# Side-chain changes in a minibinder against an SMI1/KNR4 family protein

The target is an SMI1/KNR4 family protein from Brachyspira.

Target sequence: MNKLKQKLIELNIYKDRNVTDNDIKEIEEKLSIKLHNSLKDYLKSIGLFSYEDKEFFGLGVKGYKNMIKATSEERELNDNFPKDSVVLQNVGVDGLLVLVNTKGEVIEWTPSGHNKIISNNLEEFLLNELK

Starting binder sequence: MLEELIEALTDAVIEELKEKGFEGIDDEFREKLRKEVRKVVEENEGGSPINYIRYLVRKALMKKAKQ

This is the structural model for those sequences.
């Protein structure tokens, strides 16, 4: 995540969220998943961020942007939510969410059955959202 | 002020829910929604009105669909 972090600093929107290895252990335990290394790096290096009206969820925050809360709520409300995935973004259009699975794939998902891999590289995906 | 923001957000969420065909919006529903709007505004760092509405509308629609 070094390129993403540098870009957020250049945009003056970077904030250290102090996400630790214990926080990573907590999300893995509470969600019963093993996160891909790229997602762990995002959570520890960045935590979470917002750019314009886009909110990218993570750790080091309370409320609906917290990835544990966002993923747990979606699992509770949608029985078909993929158990190998976490919520990265609520797009706000047609019920669309962006997820990251245990393979590090970035996925577009809806409760109605849409499920499409849109990237295999989390940092590249997030950098493209900043342009 | 904070109370004015909470009322405006509650109204905006109700408008969006009506537009999407949500039914059962009475005074009791509005009171529950207002409390939830307050919680979202008070608990979330760096949120914006459009994103609060986005979250609250999704939550209400998904709860209704599950029932």
């Amino acid at each position: 995540m070094n390129k993403l972090k540098q870009k957020l600093i250049e945009l003056n929107i970077y904030k250290d969220r102090n996400v630790t290895d214990n926080d990573i252990k907590e999300i893995e335990e509470k969600l019963s998943i093993k996160l891909h290394n790229s997602l762990k790096d995002y959570l520890k290096s960045i935590g979470l961020f917002s750019y314009e009206d886009k909110e990218f969820f993570g750790l080091g925050v309370k409320g609906y942007k917290n990835m544990i809360k966002a993923t747990s709520e979606e699992r509770e409300l949608n029985d078909n939510f993929p158990k190998d995935s976490v919520v990265l973004q609520n797009v706000g259009v047609d019920g669309l969410l962006v997820l990251v699975n245990t393979k590090g794939e970035v996925i577009e998902w809806t409760p109605s059955g849409h499920n499409k891999i849109i990237s295999n590289n989390l940092e590249e995906f997030l950098l493209n959202e900043l342009k | 002020m904070l109370e004015e923001l909470i009322e405006a957000l509650t109204d905006a969420v109700i408008e969006e829910l009506k537009e999407k065909g949500f039914e059962g919006i009475d005074d009791e529903f509005r009171e529950k929604l207002r409390k939830e709007v307050r919680k979202v505004v008070e608990e979330n760092e760096g949120g914006s009105p459009i994103n609060y509405i986005r979250y609250l509308v999704r939550k209400a629609l998904m709860k209704k669909a599950k029932q």

All structures and binding outcomes described here are predictions, which only experiments could confirm.

## Helix 3 and the loop leading into it

The first candidate makes two changes to the binder, G46→Q in the loop and R54→Y in helix 3. G46 only grazes target K65, while R54 hydrogen-bonds to the backbone of target D53 and lies against target N90, V91 and G92. The pair comes out behind in the prediction, so the starting sequence remains the working design. Q46 makes little contact, and Y54 keeps only the packing on G92. The lost arginine contacts may be responsible, though the glutamine could also contribute.

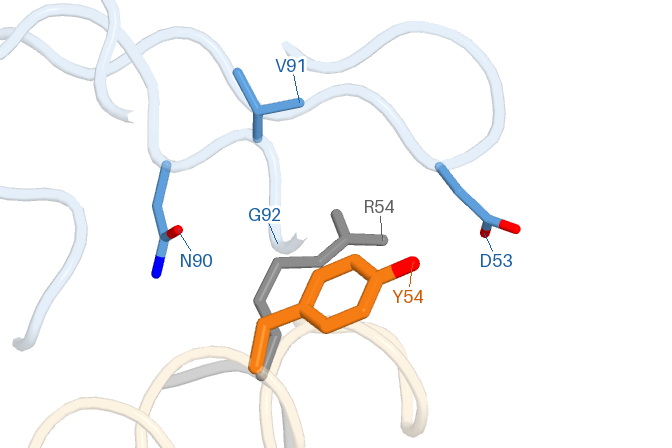
R54→Y, with the old side chain in gray, the new one in orange, and target D53, N90, V91 and G92 in blue. Only one of the repeated predictions is pictured each time, with dashes for its possible hydrogen bonds; the text counts only contacts that most of the models share.

N44→H replaces a loop asparagine that rests on target G63 and Y64 and hydrogen-bonds to the Y64 backbone. By the model, this candidate is far less likely to bind. It has no reliable placement on the target, so its contacts are unknown. A histidine ring may be unable to reproduce the close fit of the small amide against the target backbone.

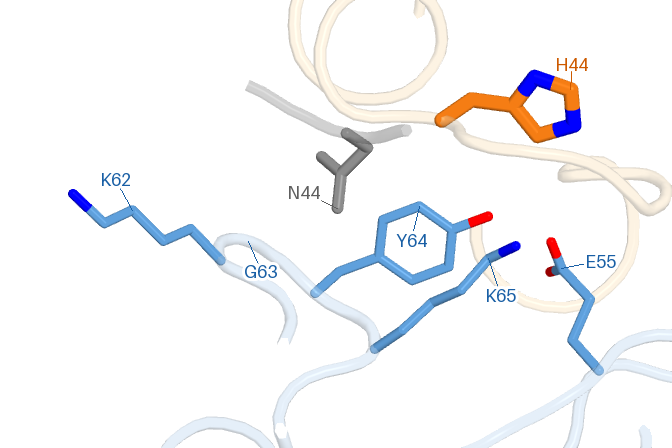
N44→H beside target G63, Y64 and K65.

## Helix 2 and its approach to target Y64

Binder V40, in helix 2, packs against target Y64, and the next change is V40→W. The prediction puts it far behind the working design. The tryptophan hardly meets Y64, and binder N44 loses its packing and hydrogen bond, although binder N51 and Y55 gain contacts with target E55 and E73, respectively. The large ring probably holds the neighboring loop away from the target.

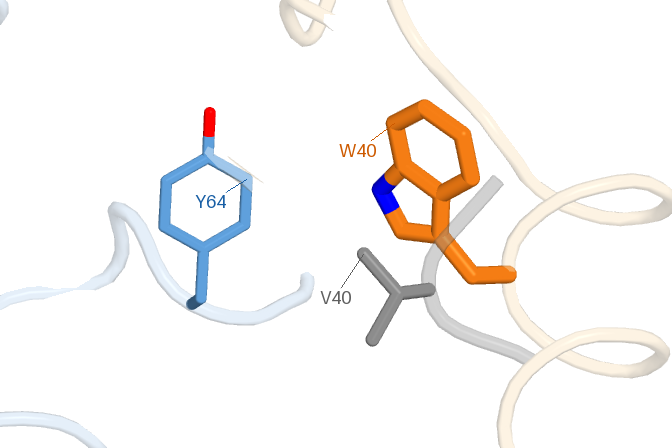
V40→W next to target Y64.

## The loop, helix 3 and the target's acidic residues

N44→M is combined with R58→K. N44 holds the loop against target G63 and Y64, while R58, in helix 3, forms a salt bridge with target E74, hydrogen-bonds to the backbone of target G95 and packs against G95 and L97. Binding becomes much less likely in the model, and no dependable pose emerges. Methionine lacks the hydrogen-bonding amide, and lysine keeps arginine's charge without its flat head group. Either difference could matter.

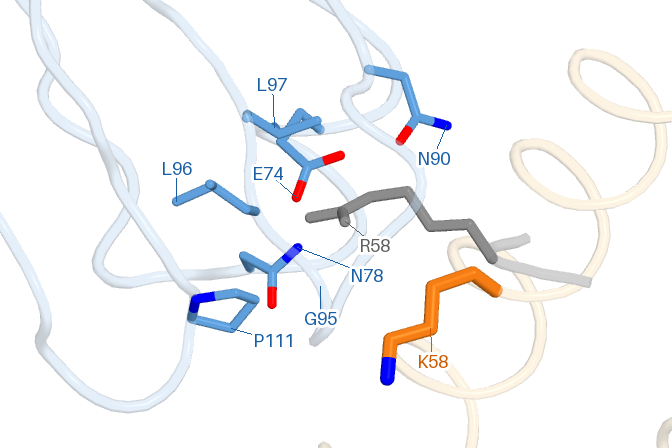
R58→K, laid onto the earlier design's pose, near target E74, G95 and L97.

K59→R alters a helix 3 lysine that only brushes target E73. This candidate also falls far behind in the prediction, with its position on the target uncertain. The charge is conserved and the original contact is slight, so the contacts do not explain the result.

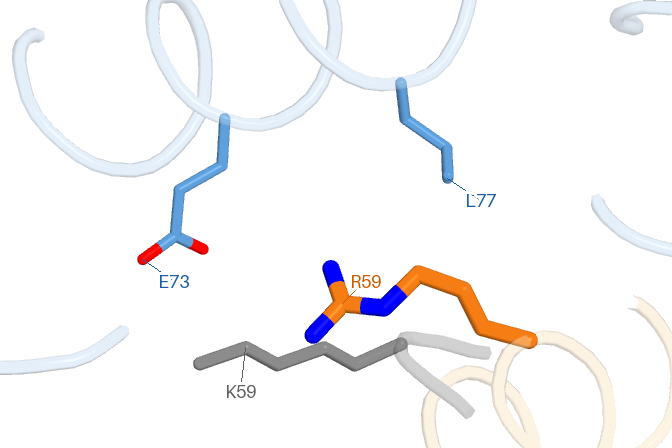
K59→R near target E73 and L77.

Near the start of helix 3, I50→K replaces an isoleucine that leans on target D53. The candidate comes out ahead in the prediction and becomes the working design. K50 keeps the packing and adds a salt bridge to D53, and binder R54 gains a hydrogen bond to the backbone of target N90. Lysine probably suits this site because its carbon chain still packs while its amine pairs with the carboxylate.

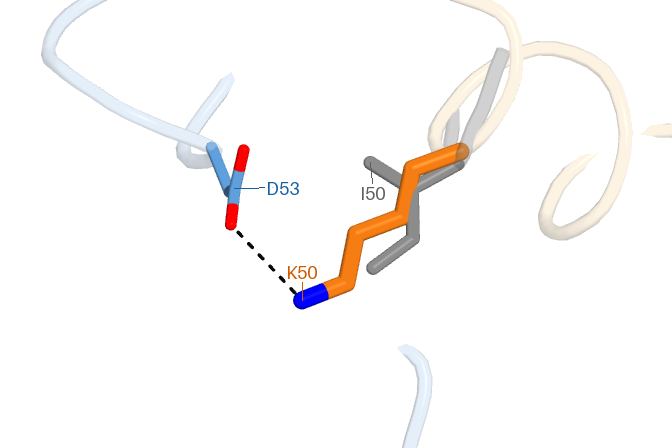
I50→K beside target D53.

## Around target E55 and Y64

With K50 in place, N51→L and Y52→F change adjacent helix 3 residues that pack against target E55 and Y64, respectively. The model rates the pair far less likely to bind. L51 contacts target D53 and E55, and F52 stays on Y64. Elsewhere, binder E43 and R54 gain contacts, while binder E45 loses its hydrogen bond to target K65 and binder M62 leaves target P111. A nonpolar leucine between carboxylates is a plausible cost, but its effect cannot be separated from that of removing the tyrosine hydroxyl.

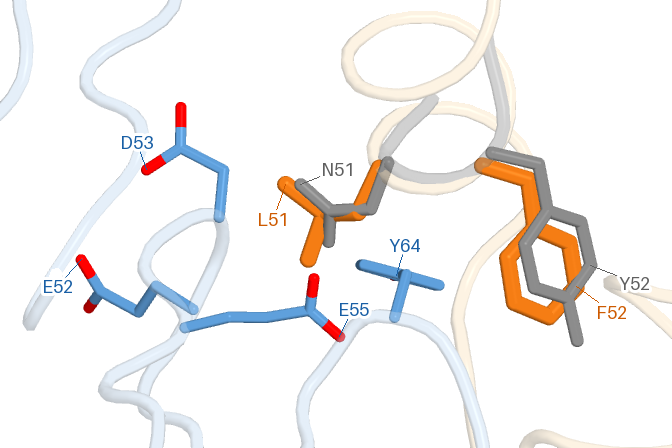
N51→L and Y52→F with target D53, E55 and Y64.

V40→T returns to the helix 2 valine that sits against target Y64. The prediction is essentially unchanged, and the working design keeps valine. Threonine has nearly the same branched shape and packs on Y64 too. Taken with the tryptophan result, this suggests that size matters more here than a strictly nonpolar surface.

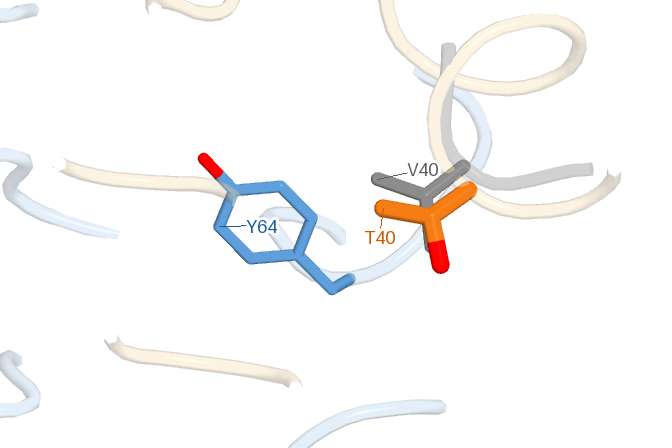
V40→T next to target Y64.

## Along helix 3 toward target E74 and L77

N51→Q lengthens the residue lying on target E55, and R58→L, in the same candidate, replaces the arginine that engages target E74, G95 and L97. Together they come out far behind in the prediction. The model finds no convincing pose. Leucine can make neither of arginine's polar interactions, which is a likely cause, although the longer amide at position 51 may also fit poorly.

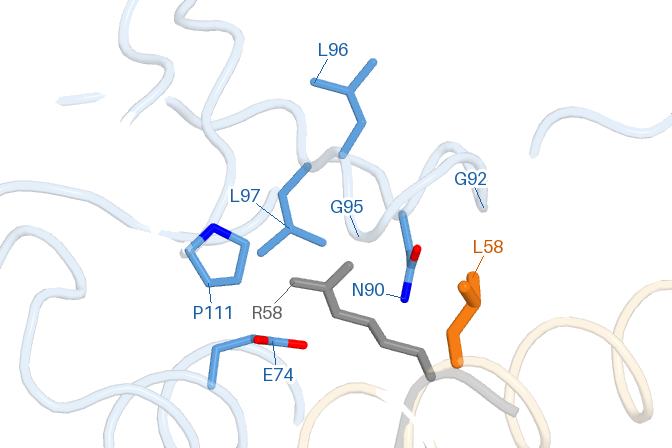
R58→L among target E74, G95 and L97.

A60→G affects a helix 3 alanine with no lasting contact with the target. By the model, the candidate is much less likely to bind. Glycine makes no steady contact either, so the interface offers no explanation. Its flexibility may destabilize the helix that presents most of the binding side chains.

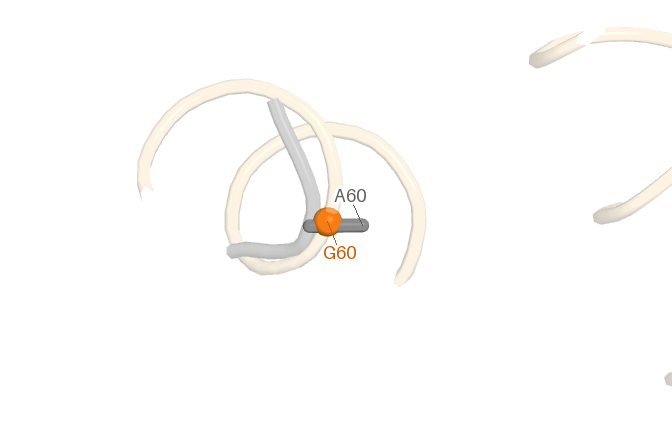
A60→G, with no target residue close enough to be drawn.

Another candidate pairs R58→Y with K66→E. R58 bridges to target E74 and contacts G95 and L97, while K66 forms a salt bridge with target D79, packs on target L77 and hydrogen-bonds to the backbone of target E76. The result trails the working design by a wide margin in the prediction. The binder shifts, with Y58 lying on target L77, D94, G95 and P111, and E66 scarcely reaching L77. Binder K20 and E43 gain contacts, but binder N44, E45 and N51 lose some. Giving up E74 and placing a negative charge near D79 could each be costly.

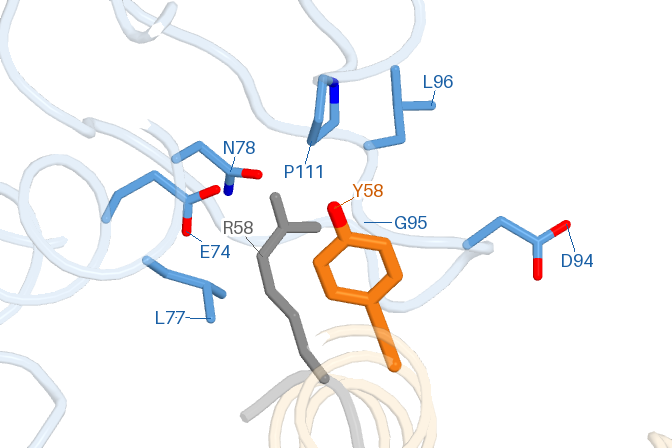
R58→Y near target E74, L77, D94, G95 and P111.

R58→A, made alone, trims away the side chain that reaches target E74, G95 and L97. The modelled likelihood of binding drops sharply, and the binder cannot be placed with confidence. Because nothing else changes, this points to position 58 as an anchor, presumably through polar contacts and packing that a methyl group cannot supply.

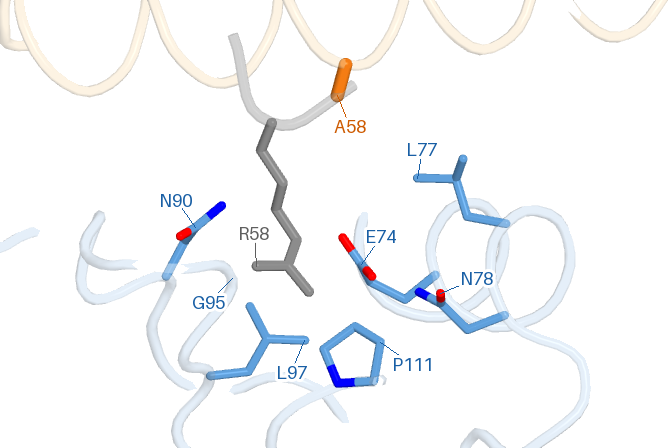
R58→A with target E74, G95 and L97.

## Between target Y64 and N90

N44→P and Y55→V change two residues that contact target Y64. N44 bonds to its backbone and also touches target G63, while Y55, in helix 3, packs against it and hydrogen-bonds to target E73. This candidate lands far behind in the prediction. V55 still touches Y64 but has no bond to E73, and P44 makes no steady contact. Binder E45 also loses its bond to target K65, as binder E43 settles on G63. The missing hydrogen bonds at positions 44 and 55 are both plausible causes.

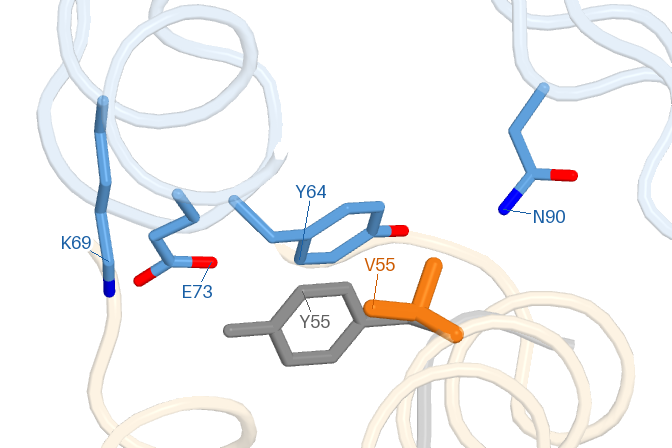
Y55→V near target Y64 and E73.

Y55→W alone enlarges the aromatic residue that spans target Y64 and E73. The model finds it far less likely to bind. Tryptophan packs broadly, on target F57, Y64, A70 and N90, and the backbone of binder S48 gains a bond to target E55. However, the E73 bond disappears, along with the hydrogen bond from binder N44 and the contacts of binder R54 with N90. The extra packing apparently fails to make up for the polar contacts it displaces.

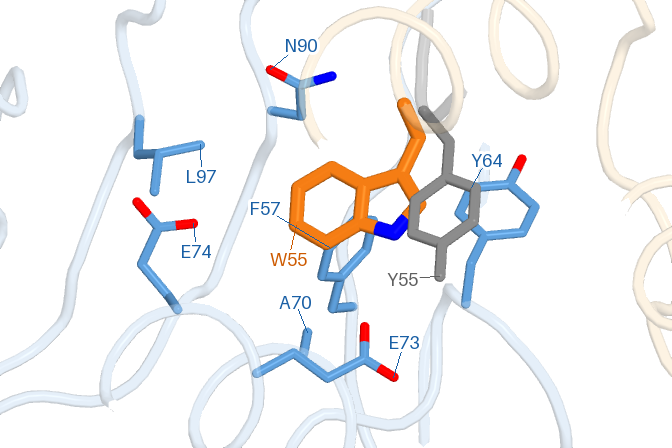
Y55→W among target F57, Y64, A70, E73 and N90.

R54→K replaces the arginine that hydrogen-bonds to the backbones of target D53 and N90 and lies along target N90, V91 and G92. The candidate comes out about level in the prediction and is not carried forward. Lysine retains the packing without those hydrogen bonds. A long, flexible, positive side chain therefore seems sufficient, whereas the earlier tyrosine kept only part of the packing.

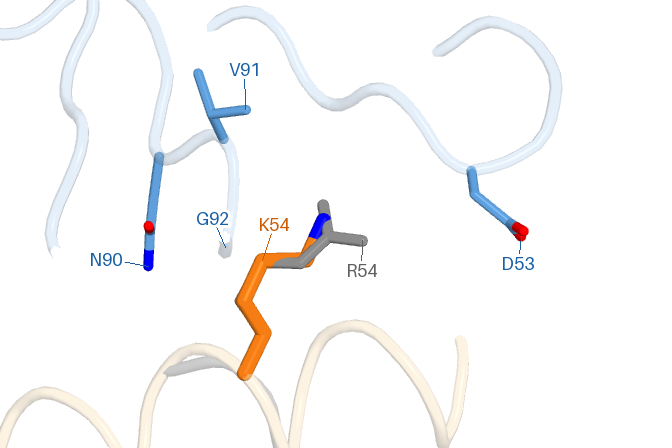
R54→K beside target D53, N90, V91 and G92.

## The loop near target K65

E45→P removes a loop glutamate that forms salt bridges with target K15 and R17 and bonds through its backbone to target K65. By the model, binding is about as likely as before, and E45 stays. Proline has no steady target contact, and binder R54 loses its hydrogen bond to target N90. The glutamate's interactions seem to add little, perhaps because water competes for them.

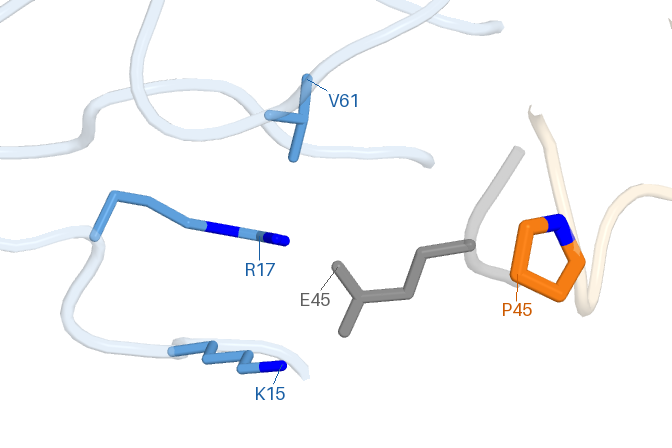
E45→P near target K15 and R17.

G47→S in the loop accompanies Y52→K in helix 3. G47 only skims target E55 and K65, while Y52 packs on target Y64. This candidate is more likely to bind, by the model, and both changes enter the working design. S47 hydrogen-bonds to E55, Y64 and K65 and packs against Y64, whereas K52 hardly reaches Y64 and binder E45 loses its backbone bond to K65. The serine's new bonds offer a plausible explanation, but neither change is tested alone.

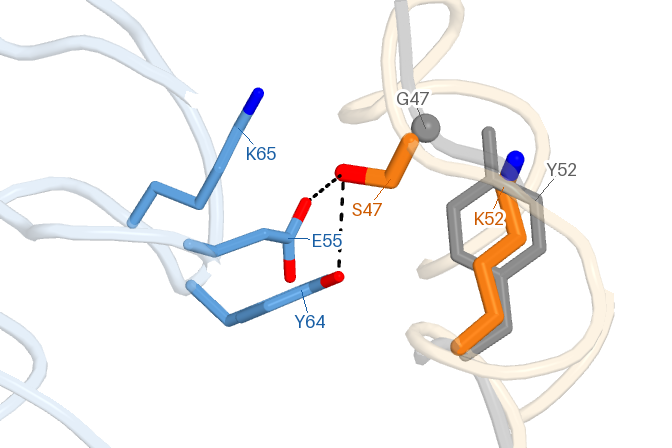
G47→S and Y52→K with target E55, Y64 and K65.

## The site at target E74, G95 and L97

R58→H exchanges the arginine that pairs with target E74, bonds to the backbone of target G95 and packs on G95 and L97. The prediction shows little difference, so the working design retains arginine. H58 hydrogen-bonds to E74 and packs against E74, G95 and L97, while binder R54 loses contact with target V91. A polar link to E74 with good packing may be enough without a salt bridge. The earlier lysine could in principle supply such a link, but it came with N44→M and in a different working design.

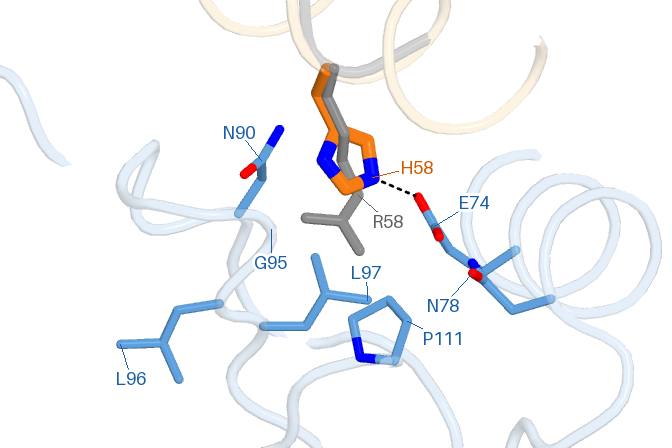
R58→H among target E74, G95 and L97.

## The interface as a whole

The best design carries I50→K, G47→S and Y52→K. It comes out far ahead of the starting sequence in the prediction, and its interface is modelled with confidence.

Final binder sequence: MLEELIEALTDAVIEELKEKGFEGIDDEFREKLRKEVRKVVEENEGSSPKNKIRYLVRKALMKKAKQ

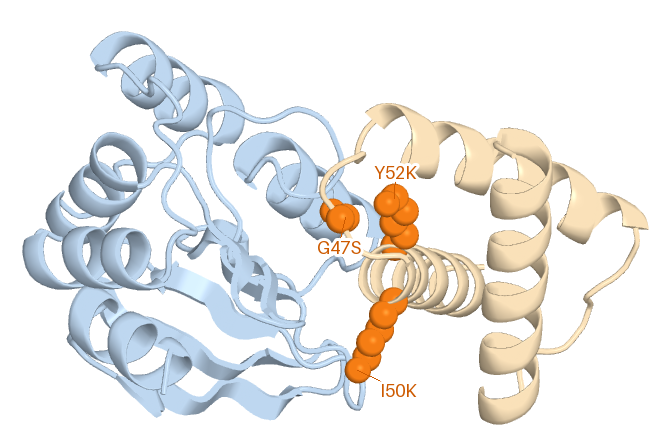
The final complex, with the target in pale blue, the binder in pale orange and the side chains that differ from the start as orange spheres.

The predictions favor a binder whose helix 3 presents positive and polar side chains to the target's acidic residues. Binder K50 pairs with target D53, binder R58 with target E74, binder K59 with target E73 and binder K66 with target D79. Position 58 appears to need both a polar link to E74 and packing on target G95 and L97, which arginine or histidine provides. Position 54 accepts arginine or lysine along target N90 to G92. Binder N51 sits against target E55, and binder M62 adds nonpolar packing on target L77 and P111.

Around target Y64, the predictions favor close fit and hydrogen bonding: valine or threonine at binder position 40, asparagine at 44, tyrosine at 55, and serine at 47, tested only together with lysine at 52. The salt bridges of binder E45 appear dispensable.

The single changes to avoid, by the model, are tryptophan at 40 or 55, histidine at 44, alanine at 58, arginine at 59 and glycine at 60. Leucine at 51, tyrosine at 54, leucine or tyrosine at 58 and glutamate at 66 are also suspect, although each appears only alongside another change.